The target was a bacterial SnoaL-like domain-containing protein.

Target sequence: MIIDEVADRFFAAIESGDTDALLALYAPDAVIWHNEDGTEQTVEQNLRVLRWLTRTVADLEYRDVRRIVHDGGFVQQHLLTGTLPDGEDLAIPAGLFVDVADDHIVRINEYVDSAHLRPLLTTRRTNR

Starting nanobody, numbered sequentially along the chain: EVQLVESGGGLVQPGGSLRLSCAASGFTVRSSALSWVRQAPGKGLEWVATIMPIEGDTYYVDSVKGRFTISRDNAKKSLYLQMNSLRAEDTAVYYCARYTRKKDPNGGSLRHEHRGQGTLVTVSS

In silico complex, binder last:
């Protein structure tokens, strides 16, 4: 599998909520880091977040994708869109630095503006 | 063609209960996010509740939590809102709604809202 195909499969699995495909694409000891909270997630922790995201946002879609593949992985900009349960639009611009080894994702560094996350965080509170 | 038809509205006393129904056609109910929204006299639309596709997670506006229950019956292609402990402030026209996103010819994304005609709920002594 080439690195561009790994990336395509990864984001398509998120759009479709295919947790088994996501698990297969991660290396077992992969680390997922977000600038928002500065924490490093394990694969298990990240999959719980992605499962919550895919259950919570209708019509989740990666748009405006700009990707640069390099020897060790890829860098990508995109706009993540969808519809929140209250009918409001989700629109999150993001930048990702992704390390790939042996056709598996070994690290993700994701950068977002916290203001764009606020509607999603508010939705988490209303699902109680 | 997507169609949503609400029913079950009426006059009810404070503290009473009412069950609204929404008959849906033109789409797969189980795989859609479906909502109830309401419009009180002279007010804008207020989101009330949503049931998410497949696993059916539910979300409610704070003012109805613990009193209202959204549910669906995939076989009957129906959405329901069970309203208990009704208050005067719940008086409104209630609509079921489905939101989709469609690409426009220029590559953008437009949110489409489908709503039925509504059903009136009046909570009054």
């Amino acid at each position: 599998m080439i690195i561009d195909e790994v990336a395509d499969r990864f984001f398509a699995a998120i759009e479709s909520g295919d947790t088994d495909a996501l698990l297969a694409l991660y290396a077992p000891d992969a680390v997922i880091w977000h600038n928002e909270d500065g924490t490093e997630q394990t694969v298990e922790q990240n999959l719980r977040v992605l499962r919550w995201l895919t259950r919570t946002v209708a019509d989740l879609e990666y748009r405006d994708v700009r990707r640069i593949v390099h020897d060790g992985g890829f860098v990508q900009q995109h706009l993540l869109t969808g519809t929140l349960p209250d009918g409001e639009d989700l629109a999150i611009p993001a930048g990702l630095f992704v390390d790939v080894a042996d056709d598996h994702i070994v690290r993700i560094n994701e950068y977002v503006d916290s203001a764009h996350l606020r509607p999603l965080l508010t939705t988490r509170r209303t699902n109680r | 063609e997507v169609q949503l038809v609400e029913s079950g509205g009426g006059l009810v006393q404070p503290g009473g209960s009412l069950r609204l129904s929404c008959a849906a056609s033109g789409f797969t109910v189980r795989s859609s996010a479906l909502s109830w929204v309401r419009q009180a006299p002279g007010k804008g639309l207020e989101w009330v509740a949503t049931i998410m596709p497949i696993e059916g997670d539910t979300y409610y506006v704070d003012s109805v939590k613990g009193r209202f229950t959204i549910s669906r019956d995939n076989a009957k292609k129906s959405l329901y809102l069970q309203m208990n402990s009704l208050r005067a402030e719940d008086t409104a026209v209630y609509y079921c709604a489905r939101y989709t996103r469609k690409k426009d010819p220029n590559g953008g994304s437009l949110r489409h809202e489908h709503r039925g005609q509504g059903t009136l709920v009046t909570v009054s002594s």

All structures and effects described here were computed with a structural model and remain unverified predictions.

The first step was P53S, in the nanobody's CDR2, where the proline had no lasting contact with the target. Binding was modelled for this mutation, which hurt it. The variant could not be placed reliably on the target. No lost contact explained this, but proline restricts the backbone and may have held the loop in a shape that suited its neighbours.

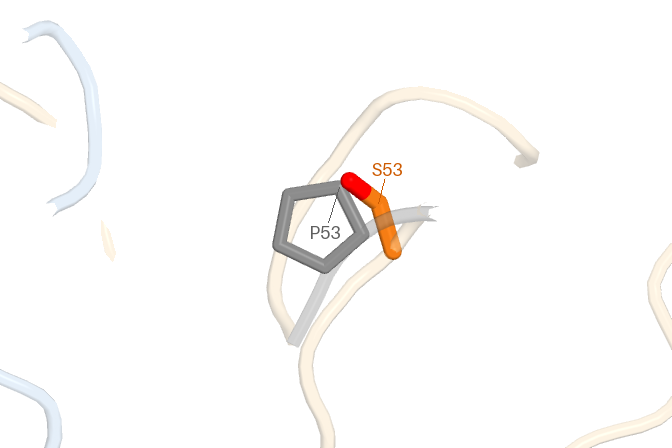
P53S overlaid on the earlier design's pose, with the old side chain in gray and the new one in orange; target residues, blue in other close-ups, are too distant to appear. Each close-up shows one of several predicted models, with close polar atoms joined by dashes; the text follows the consensus of the predictions, so the two can differ.

E55D shortened a CDR2 glutamate that formed salt bridges with the target's R51 and R55 and lay against R55. Relative to the starting design, the mutation made the predicted interaction weaker. No dependable binding arrangement emerged. Since the charge was preserved, the likely difficulty was reach, aspartate being one methylene shorter.

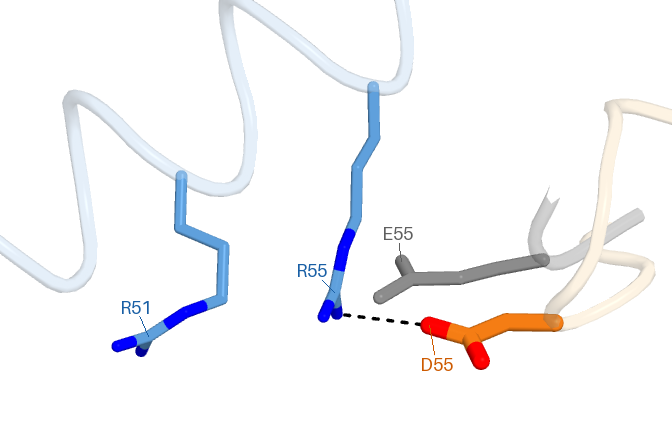
E55D with target residues R51 and R55.

In CDR3, G108Q replaced a glycine that only grazed the target's R63. With this mutation, computed binding came out about equal to that of the starting design, which was retained. The glutamine found no steady partner, and the binder's Y59 lost its hydrogen bond to the target's N127. The position apparently had room for a side chain but little use for this one.

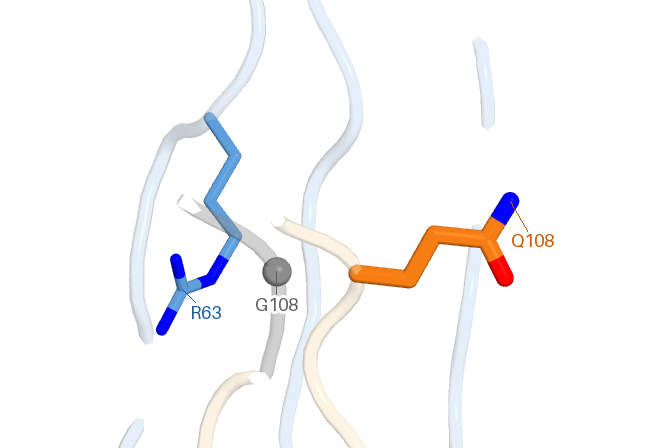
G108Q with target residue R63.

D57Q exchanged a CDR2 aspartate, salt-bridged to the target's R55, for a longer, neutral amide. When binding was evaluated, the mutation was predicted to hurt it. The variant's position on the target was uncertain. Loss of the charge pair was a plausible cause, although this step could not separate charge from length.

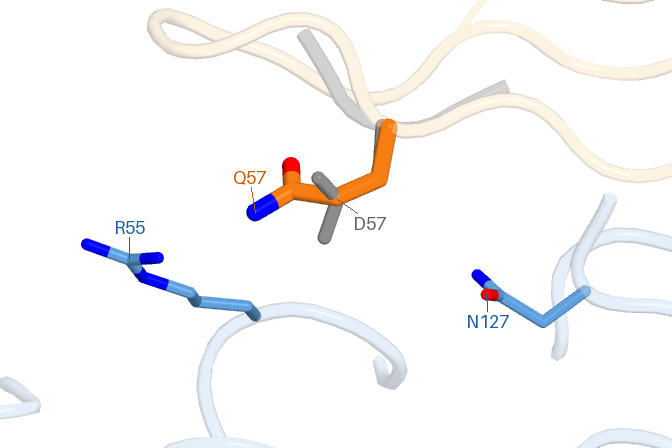
D57Q with target residues R55 and N127.

The next step, Y59T, concerned a CDR2 tyrosine that hydrogen-bonded to the target's T56 and N127 and rested against P85, T123 and N127. Compared with the starting design, it weakened the modelled interaction. No well-defined complex was obtained. Threonine kept a hydroxyl group but was probably too short to cover the surface that the ring had spanned.

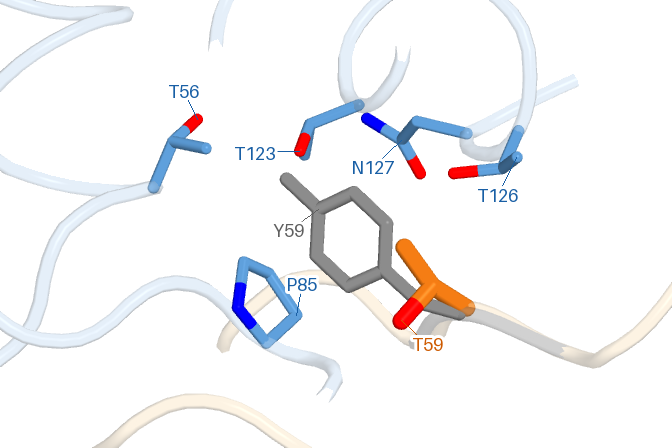
Y59T overlaid on the earlier design's pose, with target residues T56, P85, T123, T126 and N127.

Y59F kept that same ring and removed the hydroxyl group with which tyrosine forms hydrogen bonds. With Y59F, predicted binding came out stronger than for the starting design, and this variant became the best design so far.

The phenylalanine packed against the target's T56, P85 and T123 without the hydrogen bonds. Nearby, the binder's M52 traded contact with the target's P85 for V57, while the binder's D57 and S109 settled against the target's R55 and R63, respectively. Taken with Y59T, this suggested that the ring was what mattered. A partly buried hydroxyl must give up its water, and its bonds here may not have repaid that cost.

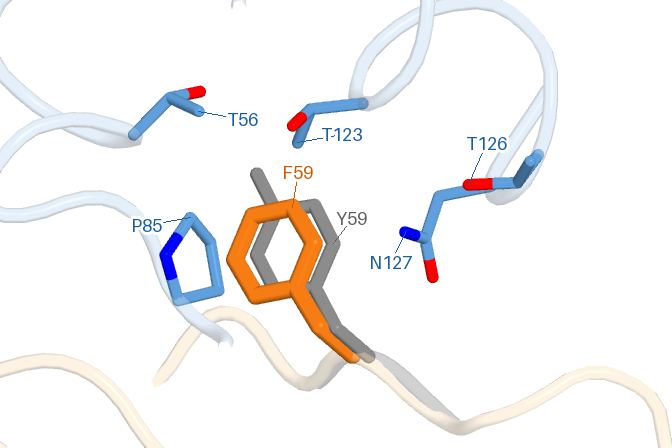
Y59F with target residues T56, P85, T123, T126 and N127.

On the Y59F background, A33M enlarged a CDR1 alanine that just brushed the target's A58. Binding was computed for the mutation, which helped it greatly, and A33M/Y59F became the best design so far. The methionine lay across the target's A58, T83 and P85, and the binder's R101 gained a hydrogen bond to the target's T83. The flexible, nonpolar chain probably filled space that alanine had left empty, extending the packing around the target's P85 loop.

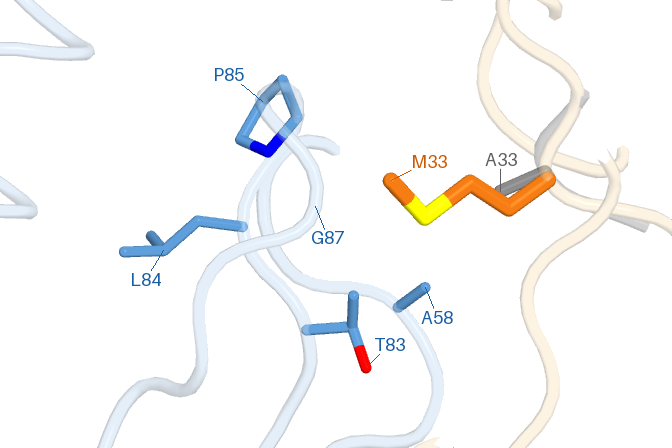
A33M with target residues A58, T83, L84, P85 and G87.

Two positions along, S35N altered a serine in marginal contact with the target's P85. Relative to the best design so far, it made the predicted interaction weaker. The asparagine held no stable contact. The binder's R101 lost its packing and hydrogen bond with the backbone of the target's G82, and the binder's R111 no longer lay against the target's G87. The larger side chain may therefore have disturbed the seating of CDR3.

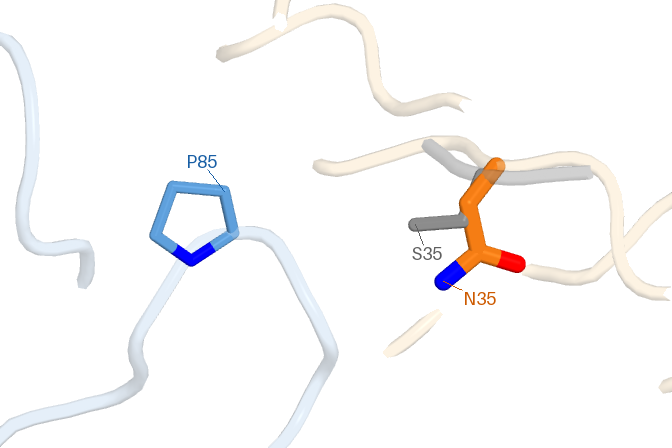
S35N with target residue P85.

R101V replaced a CDR3 arginine that touched the target's D59 and G82, hydrogen-bonded to T83 and the G82 backbone, and formed a salt bridge with D89. With valine there, modelled binding came out weaker than for the best design so far. Only the contact with D59 survived, and the backbone of the binder's G107 lost its hydrogen bond to the target's R63. A short hydrocarbon presumably lacked both the reach and the charge for this acidic patch.

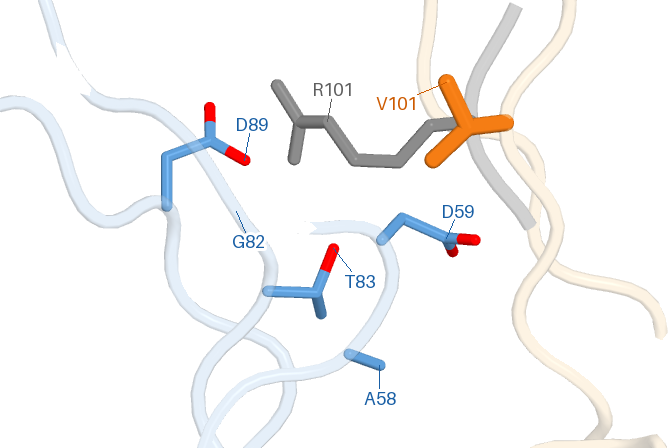
R101V with target residues A58, D59, G82, T83 and D89.

S31D introduced a negative charge at a CDR1 position with no persistent target contact. In the model, the mutation neither helped nor hurt binding, and it was not carried forward. The aspartate likewise made no steady contact, which probably accounted for the indifference. The hydrogen bond from the binder's G107 to the target's R63 disappeared without evident cost.

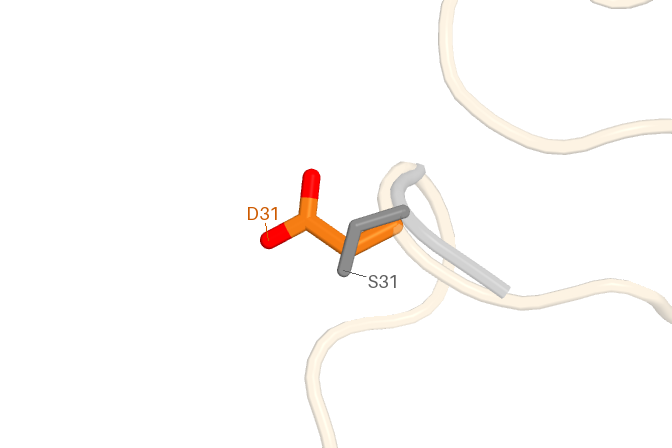
S31D, with no target residue near enough to be drawn.

S109Q lengthened a CDR3 serine that leaned on the target's R63. Against the best design so far, it made the predicted interaction neither stronger nor weaker, so serine stayed. The glutamine kept that contact and added a hydrogen bond to the target's E61. However, the binder's G107 lost its bond to R63, and the binder's R101 came close to that similarly charged target arginine. Gains and losses may have cancelled.

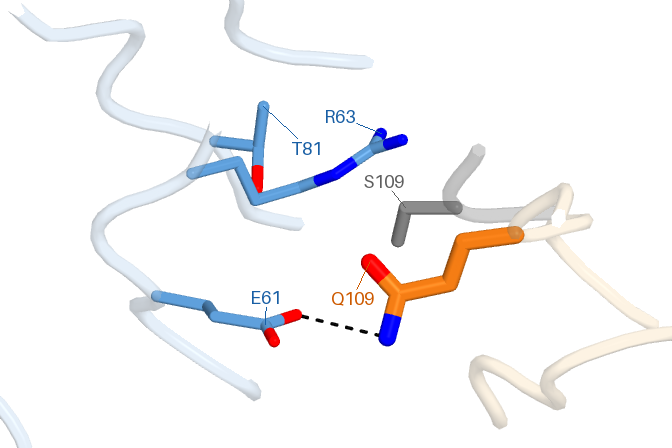
S109Q with target residues E61, R63 and T81.

D57N removed the charge, while preserving the size, of the CDR2 aspartate that lay against the target's R55 and formed a salt bridge with it. With D57N, computed binding came out weaker than for the best design so far. The asparagine still touched R55, but a neutral hydrogen bond took the place of the salt bridge. Since both amides tried here had fared worse, negative charge seemed to be the important property.

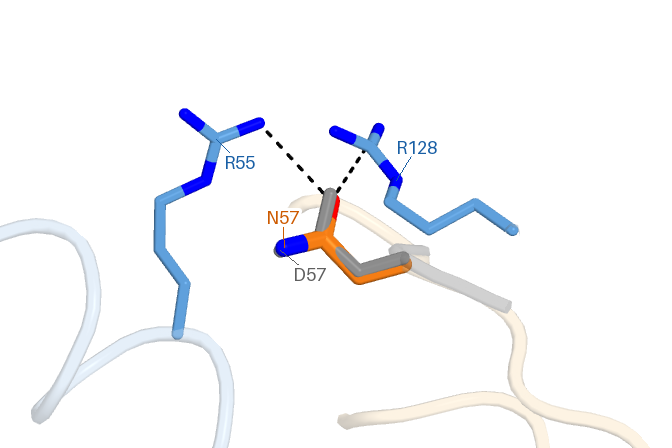
D57N with target residues R55 and R128.

M33K put lysine in place of the CDR1 methionine that covered the target's A58, T83 and P85. Binding was modelled for this mutation, which hurt it severely. The nanobody no longer took up a reliable position on the target. Lysine resembles methionine in length and flexibility, so the probable penalty was burying a charge at a site with nothing to balance it.

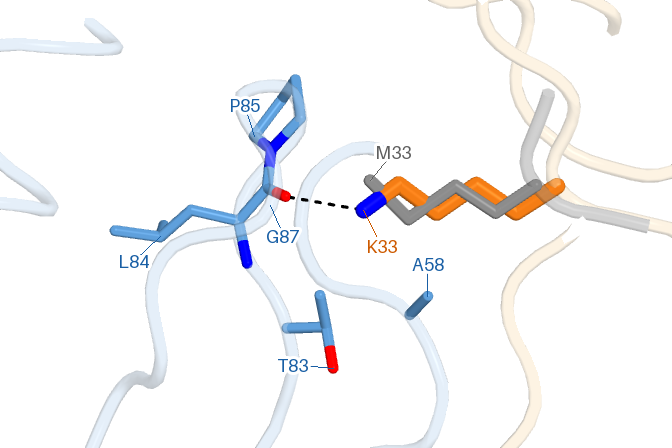
M33K with target residues A58, T83, L84, P85 and G87.

T50Y placed an aromatic ring where a CDR2 threonine sat against the target's P85 and hydrogen-bonded to its backbone. Relative to the best design so far, the mutation made the predicted interaction far weaker. The resulting complex was too uncertain for contacts to be assigned. Tyrosine was probably too bulky for this close approach, and its hydroxyl too far out to reproduce the bond.

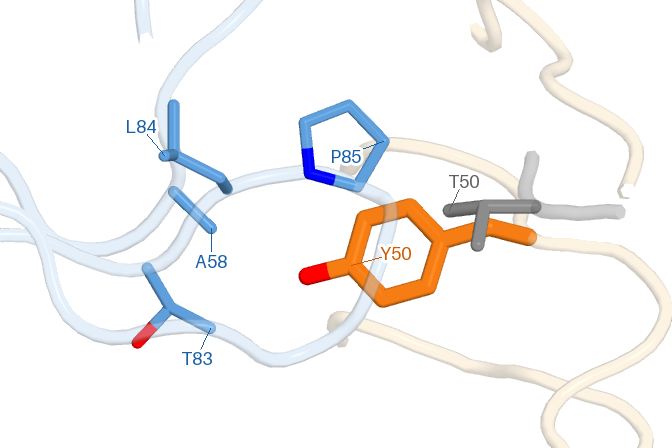
T50Y with target residues A58, T83, L84 and P85.

E55W changed the CDR2 glutamate that, in the best design so far, rested on the target's R55 without its earlier salt bridges. With tryptophan, modelled binding came out weaker than for that design. The new side chain also lay against R55, so the contacts did not explain the difference. Together with E55D, the result hinted that both length and negative charge suited this basic patch.

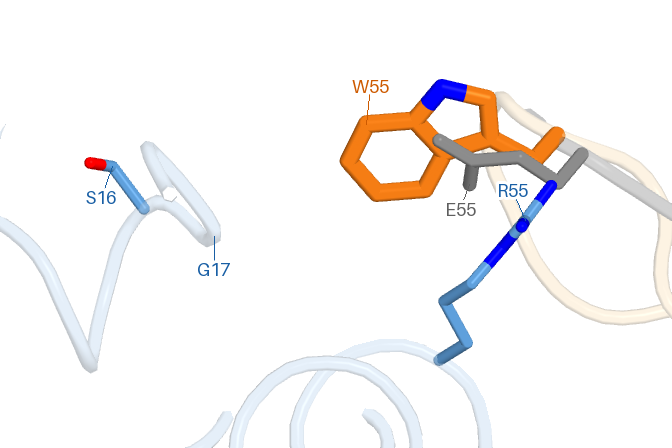
E55W with target residues S16, G17 and R55.

The best design overall was A33M/Y59F. It was predicted to bind far better than the starting nanobody, with moderate confidence in the modelled interface.

Its sequence was: EVQLVESGGGLVQPGGSLRLSCAASGFTVRSSMLSWVRQAPGKGLEWVATIMPIEGDTFYVDSVKGRFTISRDNAKKSLYLQMNSLRAEDTAVYYCARYTRKKDPNGGSLRHEHRGQGTLVTVSS

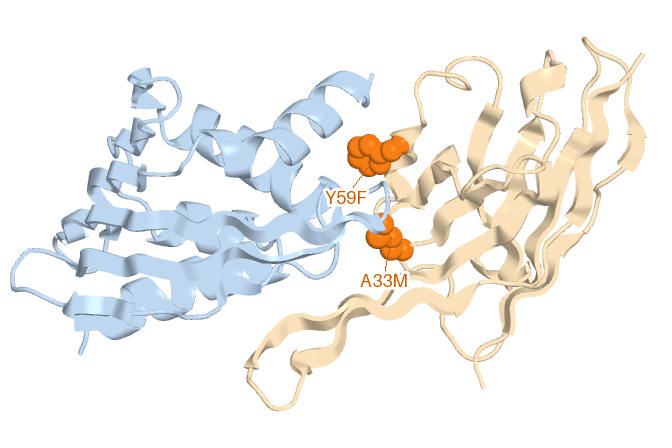
The whole final complex, with the target in pale blue, the binder in pale orange and the binder's M33 and F59 side chains as orange spheres.

The predictions favored a binder that fitted closely around the target's P85 loop. That meant a long, nonpolar side chain at binder position 33, an aromatic ring without a hydroxyl at 59, and a compact residue at 50, where threonine joined the framework's W47 in hydrogen-bonding to the backbone of the target's P85.

Around this core they favored complementary charges: the binder's D57 and E55 facing the target's R55, and its R101 reaching the target's D89. The binder's K103 paired with the target's E61, and its Y99 and R111 met the target's G87, although these were never varied. The changes to avoid, by the same predictions, were a positive charge at 33, added bulk at 35 or 50, loss of the ring at 59 or the proline at 53, neutral replacements at 57 or 101, and a shorter acid or a large aromatic at 55. The polar replacements tried at 31, 108 and 109 were tolerated but brought no predicted gain.